# Designing a minibinder against the thioesterase THEM4

Target, a bacterial acyl-coenzyme A thioesterase THEM4: MNEMLMDLERQEEVNLHRNCFACGSNNGIGLGLKFYKKEGGTVFGNFYADPKYEGYSGVIHGGIIATLLDSVMTHCLLMENIPAFTGRLLIKYSAPIRTGRIVRLEARIVGESRRVFTLEGKAFVEGKKVASAKARYMRPGPHHIPLDSQSVIPV

Starting binder, 65 residues: YDYDMYTYVDRFGNFYPLPRKKRKKKGLLSEDELDDIVFDEIMEAIDDLEEQGLTPEEIVEYLQQ

The two are predicted to dock like this:
């Protein structure tokens, strides 16, 4: 009976992403992001703007903001079991995100044309939009190995 | 990172500031509606230039005219 061995292999496969910087639960320097799907297909999550992520004193680093937006948008695809293919982002930073605040993240799929998905992401602090993004992701070809090899990971 | 400016991030995480699009009209569009238009315009320009074979650096240089 090899059911226990198969369970260990599945656990090891899932555990390969436990140290993911964006969403890994075991990454001691990670962002700890968890995402949830709403009715209507919107994905959302919350991020505590811990001072350890600051760029200028009291303000979250812009690279962290980019990671937040990328992660919430890619999870729109991952939750639909669509393999994420690396793409490009266009970001607008509208206001500084001060440390100690809760950042609400929201994203949705806004289009699909040929093999390209278009995503929209927004970040809010106290109901005010502080950053937004659009992204394009391409479907992988039959033998393409995505740069982001993350499989669908439960939120 | 500059506020109220658009930034292109390629698939490797390189950041490229983009020329700020001049806003056309303030009283007729909400801020969100204007942003959507500008995002779409910039994204379509990037798509067209990539289809022509330009690199991210060439695309940014072209858009900074």
């Amino acid at each position: 009976m090899n059911e226990m061995l198969m369970d260990l292999e599945r656990q090891e496969e899932v555990n390969l992403h436990r140290n993911c910087f964006a969403c890994g639960s075991n990454n001691g320097i990670g962002l700890g992001l968890k995402f949830y799907k709403k009715e209507g297909g919107t994905v959302f999550g919350n991020f505590y703007a811990d001072p350890k992520y600051e760029g200028y004193s009291g303000v979250i680093h812009g690279g962290i903001i980019a990671t937040l937006l990328d992660s919430v948008m890619t999870h729109c695809l991952l939750m639909e079991n669509i393999p994420a293919f690396t793409g490009r982002l266009l970001i607008k930073y509208s206001a500084p995100i001060r440390t100690g605040r809760i950042v609400r993240l929201e994203a949705r799929i806004v289009g699909e044309s040929r093999r390209v998905f278009t995503l929209e992401g927004k970040a809010f602090v106290e109901g005010k939009k502080v950053a937004s993004a659009k992204a394009r992701y391409m479907r992988p070809g039959p033998h393409h190995i995505p740069l982001d090899s993350q499989s669908v990971i439960p939120v | 990172y500059d506020y109220d400016m658009y930034t292109y991030v390629d698939r490797f995480g390189n950041f490229y500031p983009l020329p700020r699009k001049k806003r056309k009209k303030k009283g007729l569009l909400s801020e969100d509606e204007l942003d959507d238009i500008v995002f779409d315009e910039i994204m379509e320009a990037i798509d067209d230039l990539e289809e022509q074979g330009l690199t991210p650096e060439e695309i940014v240089e072209y858009l900074q005219q």

The site centres on the target's strand from Thr86 to Tyr93, flanked by helical Ala66 and a strand carrying Lys134 and Arg136. The binder's first strand pairs with the target's backbone at Leu89 and Ile91, while its first helix covers Leu90 and offers acidic side chains to the surrounding lysines and arginines.

All structures and binding outcomes here are computed predictions, not measurements. Each variant mutates the reference, the best binder so far, which changes only where stated.

## 1. Positions 12, 35 and 36

Q: With methionine in place of Phe12, arginine in place of Asp35 and serine in place of Asp36, does the variant bind worse than the reference?

A: Yes, it is predicted to be worse, and cannot be placed reliably. Loop residue Phe12 has no lasting contact, but helical Asp35 pairs with the target's Lys92 and Lys129, and Asp36 with its Lys134. Arginine could repel those lysines, though no mutation is tested alone.

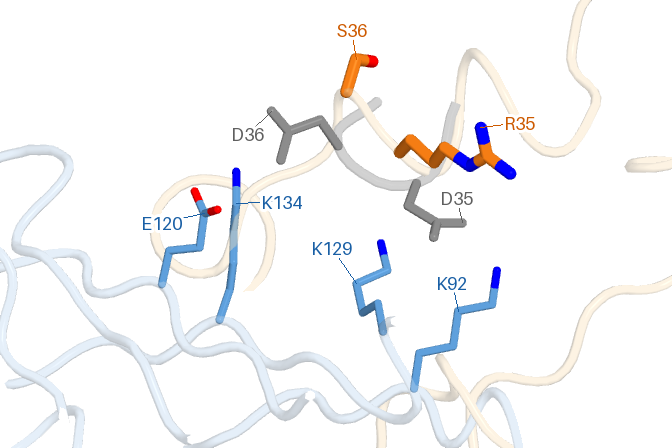
Arg35 and Ser36 overlaid on the reference pose near target Lys92, Lys129 and Lys134, with old side chains gray, new ones orange and target residues blue. Each close-up shows one of several predicted models, with close polar atoms joined by dashes; the description keeps to bonds found in a majority of the models.

## 2. Positions 18 and 31

Q: Do alanine in place of Leu18 and lysine in place of Glu31 cost any binding?

A: Yes, much predicted binding is lost, and no dependable pose emerges. Leu18, on the second strand, only grazes the target's Leu90, and Glu31, on the first helix, its Lys92. Charge repulsion or poorer packing within the binder could be responsible.

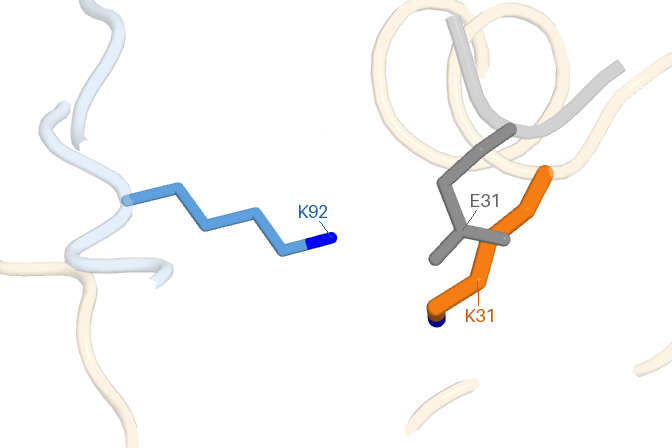
Lysine in place of Glu31, overlaid on the reference pose beside target Lys92.

## 3. Positions 6, 9 and 40

Q: Do methionine in place of Tyr6, tryptophan in place of Val9 and glutamine in place of Asp40 make the association less stable?

A: No, modelled stability is about the same. Trp9 keeps the backbone bond to the target's Leu89 and reaches its Ala66 and Ile91. However, Met6 gives up the target's Leu90, and Gln40 the salt bridge to its Lys134. Gains and losses may cancel.

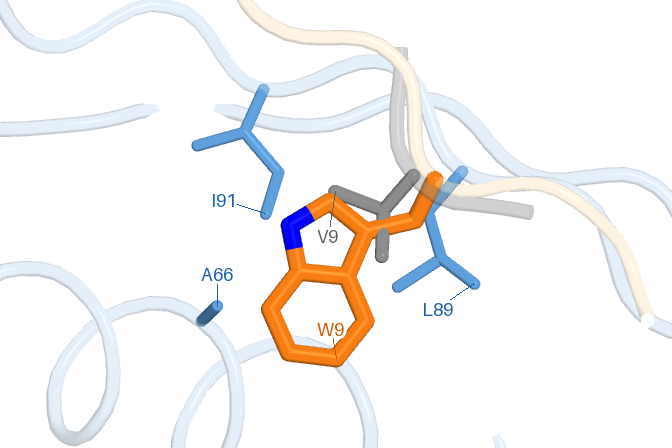
Tryptophan in place of Val9, with target Ala66, Leu89 and Ile91.

## 4. Positions 7 and 36

Q: Is the variant with alanine in place of Thr7 and serine in place of Asp36 a worse binder?

A: No, it is predicted to be far better, and becomes the reference. Ala7 keeps the backbone hydrogen bond to the target's Ile91, which needs no particular side chain. Ser36 gives up a salt bridge to the target's Lys134 but removes a negative charge near its Glu120. Relieved repulsion is plausible, although either mutation could deserve the credit, and Ser36 also appears in the weaker variant 1.

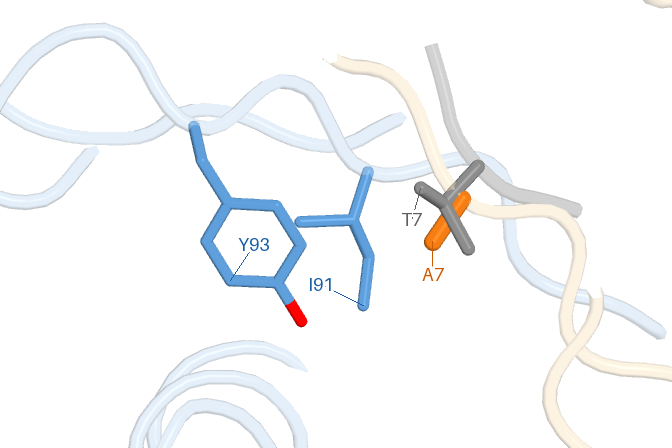
Alanine in place of Thr7, with target Ile91 and Tyr93.

## 5. Positions 7, 42 and 47

Q: Is there a binding cost to serine in place of Ala7, alanine in place of Ile42 and asparagine in place of Asp47?

A: Yes, the predicted loss is large, and the pose becomes uncertain. In the reference, Ala7 pairs with the target's Ile91, Ile42 covers its Leu90, and Asp47 bridges its Arg88 and Arg136. Alanine offers less hydrophobic cover and asparagine no charge, so several losses may add up.

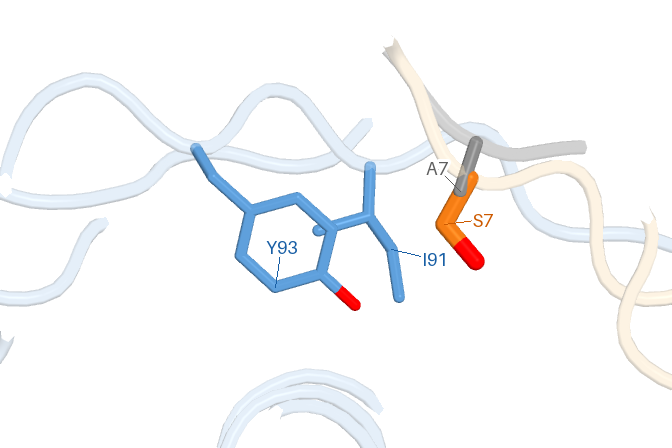
Serine in place of Ala7, with target Ile91 and Tyr93.

## 6. Positions 4 and 46

Q: Do lysine in place of Asp4 and valine in place of Ile46 destabilize the complex?

A: Yes, it is predicted to be far less stable. Lys4, on the first strand, still lies against the target's Lys92, but like charges replace a salt bridge. Val46, like the isoleucine, only brushes the target's Arg88. The charge reversal seems the likelier cause.

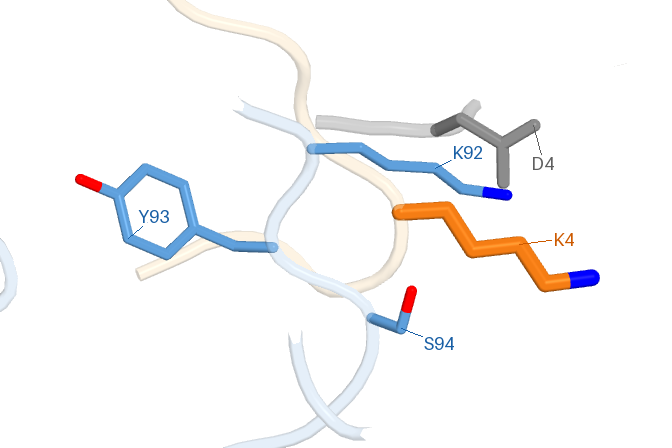
Lysine in place of Asp4, with target Lys92, Tyr93 and Ser94.

## 7. Positions 32 and 50

Q: Is binding worse with tyrosine in place of Asp32 and methionine in place of Glu50?

A: Yes, it is computed to be far worse. These helix positions lose their salt bridges to the target's Lys129 and Arg88, respectively. Tyr32 finds hydrogen bonds to the target's Arg108 and Glu120, but these apparently cannot compensate.

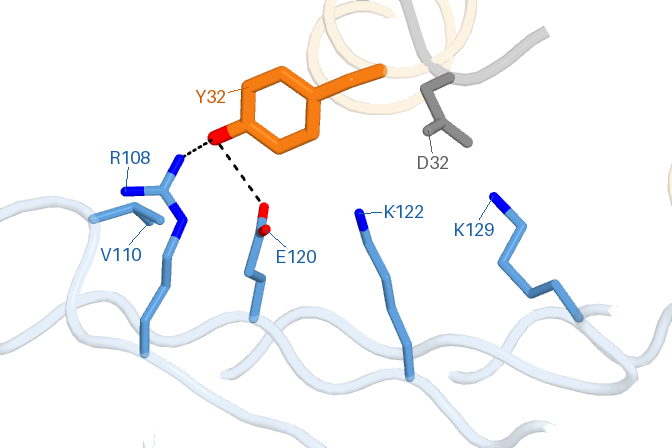
Tyrosine in place of Asp32, with target Arg108, Glu120 and Lys129.

## 8. Position 15

Q: Does methionine in place of Phe15 cost any binding?

A: No, predicted binding holds. Phe15, on the second strand, rests on the target's Ala66. Methionine makes only glancing contact there and with the target's Gly62, Gly63, Ile91 and Tyr93, suggesting that the ring is dispensable.

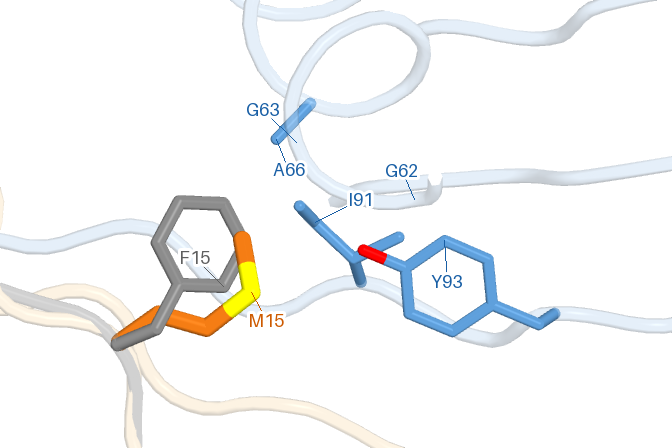
Methionine in place of Phe15 near target Gly62, Gly63 and Ala66, with the old binder overlaid on the new pose.

## 9. Positions 18, 42 and 43

Q: Do methionine in place of Leu18, phenylalanine in place of Ile42 and leucine in place of Met43 loosen the association?

A: Yes, modelled stability falls. Positions 18 and 42 keep their contacts with the target's Leu90, while Leu43 extends beyond the target's Arg136 to its Arg88, Leu90 and Lys134. The contacts do not explain the decline: touching more need not mean fitting better.

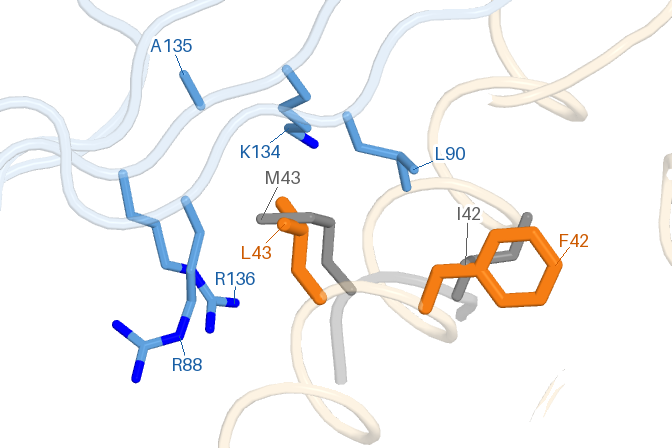
Leu43 and Phe42 replacing methionine and isoleucine, with target Arg88, Leu90, Lys134 and Arg136.

## 10. Positions 8, 25 and 64

Q: Is the variant with tryptophan in place of Tyr8, proline in place of Lys25 and asparagine in place of Gln64 worse at binding?

A: No, it is predicted to be better, and becomes the reference. Trp8 adds the target's Leu90 to the existing contact with its Arg88, while the binder's Tyr6 leaves Leu90. The larger ring may cover this hydrophobic spot better. Loop residue Pro25 and second-helix Asn64 have no lasting target contact, but could contribute indirectly.

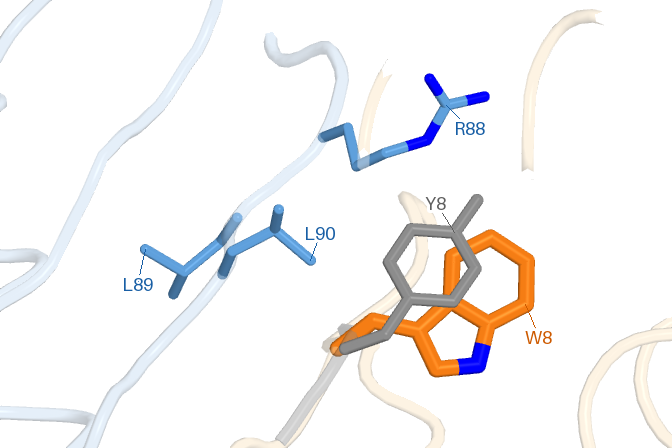
Tryptophan in place of Tyr8, with target Arg88, Leu89 and Leu90.

## 11. Position 39

Q: Does tyrosine in place of Phe39 cost any binding?

A: Yes, predicted binding drops. From the first helix, Phe39 lies across the target's Leu90 to Lys92 and Ser132 to Lys134. Tyrosine hydrogen-bonds to the target's Ser132 and Lys92 backbone, but packs less broadly. Its hydroxyl probably fits poorly where a plain ring sits snugly.

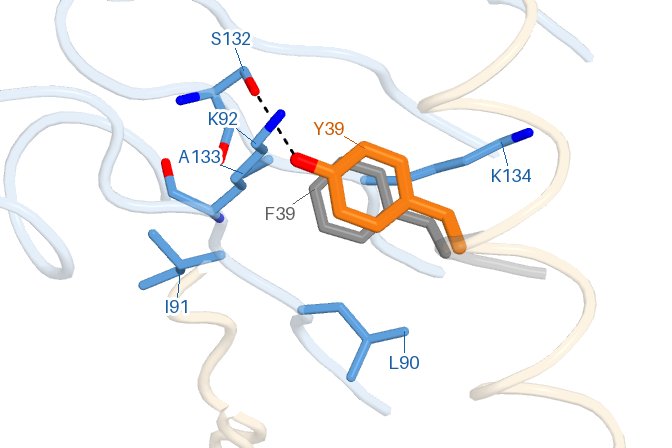
Tyrosine in place of Phe39, with target Leu90 to Lys92 and Ser132 to Lys134.

## 12. Positions 7, 10 and 35

Q: Do threonine in place of Ala7, glutamate in place of Asp10 and tyrosine in place of Asp35 make the complex less stable?

A: Yes, predicted stability falls sharply, leaving no trustworthy pose. Tyrosine cannot reproduce Asp35's salt bridges to the target's Lys92 and Lys129. Thr7, opposite the target's Ile91, undoes part of variant 4, while Asp10 merely skims its Gly87. Both variants replacing Asp35 fare worse, though neither isolates it.

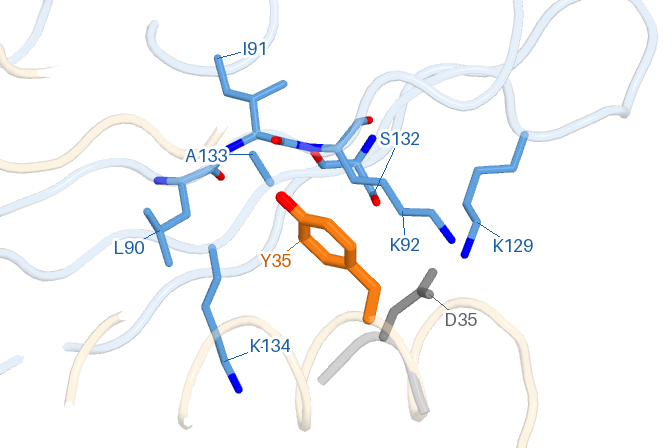
Tyrosine in place of Asp35, overlaid on the reference pose near target Lys92 and Lys129.

## 13. Position 1

Q: Is binding worse with serine in place of Tyr1?

A: No, it is computed to be better, and this variant becomes the reference. Neither residue holds a contact with the target from this terminal position, so the contacts leave the gain unexplained.

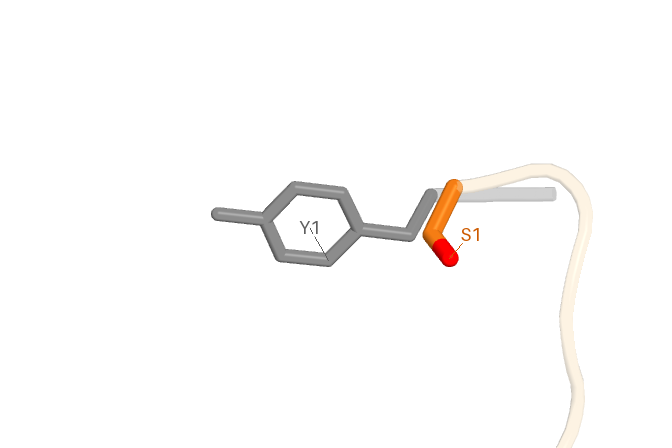
Serine in place of Tyr1, with no target residue close enough to draw.

## 14. Position 20

Q: Does alanine in place of Arg20 carry a binding cost?

A: Yes, a large one is predicted. Neither side chain at this second-strand position engages the target steadily. Arginine might support the binder's own fold, but the interface offers no explanation.

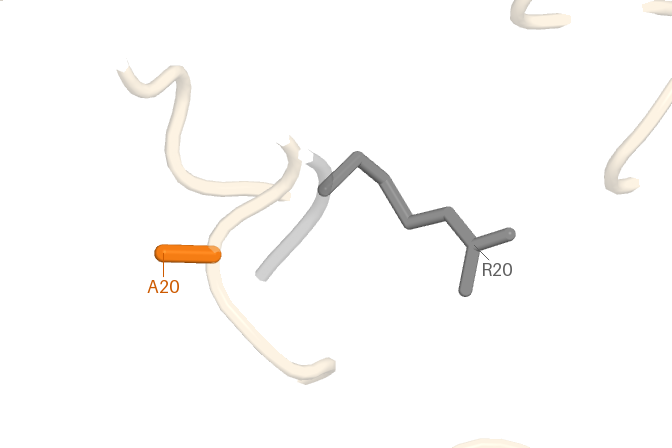
Alanine in place of Arg20, with no target residue within drawing range.

## 15. Position 15

Q: In the current reference, does methionine in place of Phe15 destabilize the association?

A: No, modelled stability is about the same. Light contact with the target's Ala66, Ile91 and Tyr93 replaces the ring's packing on Ala66. As in variant 8, a flexible hydrophobic side chain seems sufficient.

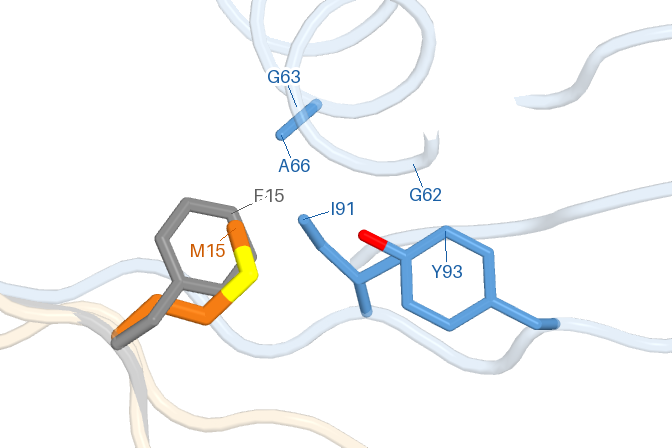
Methionine in place of Phe15, with target Ala66, Ile91 and Tyr93.

## 16. Position 19

Q: Is the variant with tyrosine in place of Pro19 a worse binder?

A: No, it is predicted to be equivalent. Neither residue makes lasting target contact from the second strand. Small shifts elsewhere, such as the binder's Ala7 meeting the target's Tyr93, bring no net gain.

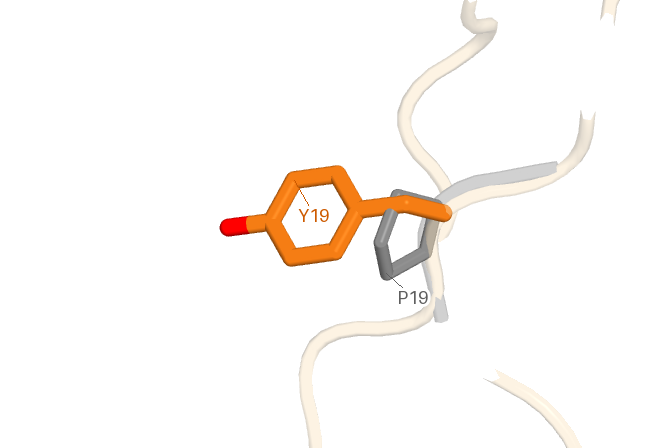
Tyrosine in place of Pro19, with no target residue near enough to show.

## 17. Positions 15 and 39

Q: Do methionine in place of Phe15 and leucine in place of Phe39 cost any binding?

A: Yes, predicted binding is reduced. Met15 again only brushes the target's Ala66, and is neutral alone, which points to Leu39. Leucine retains the target's Leu90, Ala133 and Lys134 but loses its Ile91, Lys92 and Ser132. Like tyrosine, it appears to fit less completely than phenylalanine.

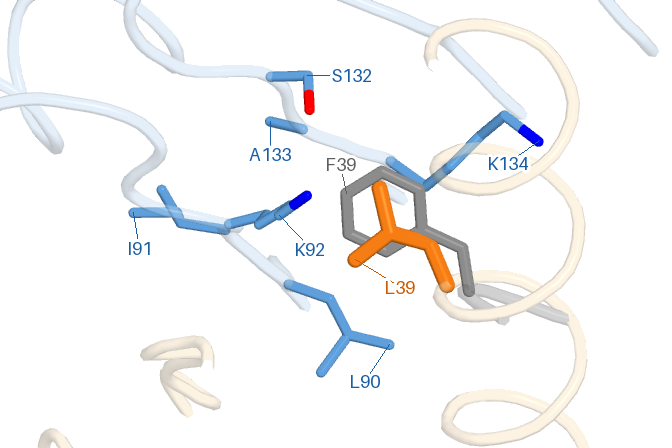
Leucine in place of Phe39, with target Leu90 to Lys92 and Ser132 to Lys134.

## 18. Position 51

Q: Does alanine in place of Glu51 make the association less stable?

A: No, computed stability is about the same. Unlike its neighbour Glu50, this helix residue has no steady partner on the target, so its charge seems expendable.

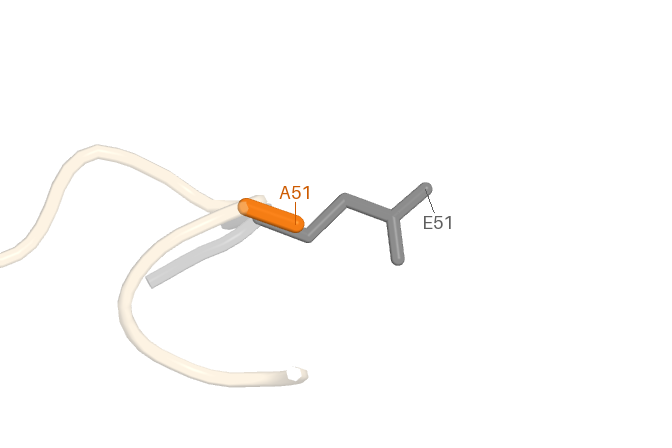
Alanine in place of Glu51, with no target residue close enough to draw.

## The resulting design

Variant 13 is the best overall: SDYDMYAWVDRFGNFYPLPRKKRKPKGLLSEDELDSIVFDEIMEAIDDLEEQGLTPEEIVEYLNQ

It carries Ser1, Ala7, Trp8, Pro25, Ser36 and Asn64. Its interface is modelled with confidence, and it is predicted to bind far better than the starting binder.

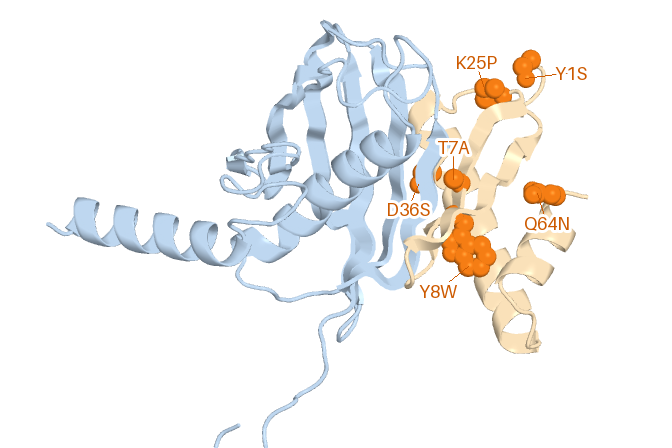
The final complex, with the target pale blue, the binder pale orange and side chains that differ from the start as orange spheres.

## What this target wants

The predictions favor a binder strand whose positions 5, 7 and 9 pair with the backbone of the target's Tyr93, Ile91 and Leu89. The best design has a small alanine at 7 and tryptophan at 8, over the target's Leu90. The binder's helix completes this hydrophobic centre with Ile42, Met43 and, on the clearest evidence, Phe39, where both tyrosine and leucine do worse.

Around that centre, the predictions favor acidic binder residues: Asp4 and Asp35 for the target's Lys92, Asp32 for its Lys122 and Lys129, Asp40 for its Lys134, and Asp47 and Glu50 for its Arg88. This evidence comes from combined mutations, and the acid at 40 can be lost without net cost in one combination. Position 36, near the target's Glu120, appears suited to neutral serine, which hydrogen-bonds to the target's Lys134 in the final model.

Binder positions 15, 19 and 51 tolerate the replacements tried. The predictions argue against positive charges facing the target's Lys92, against trading salt bridges for bulky neutral side chains, and against assuming that a residue outside the interface, such as the binder's Arg20, is free to change.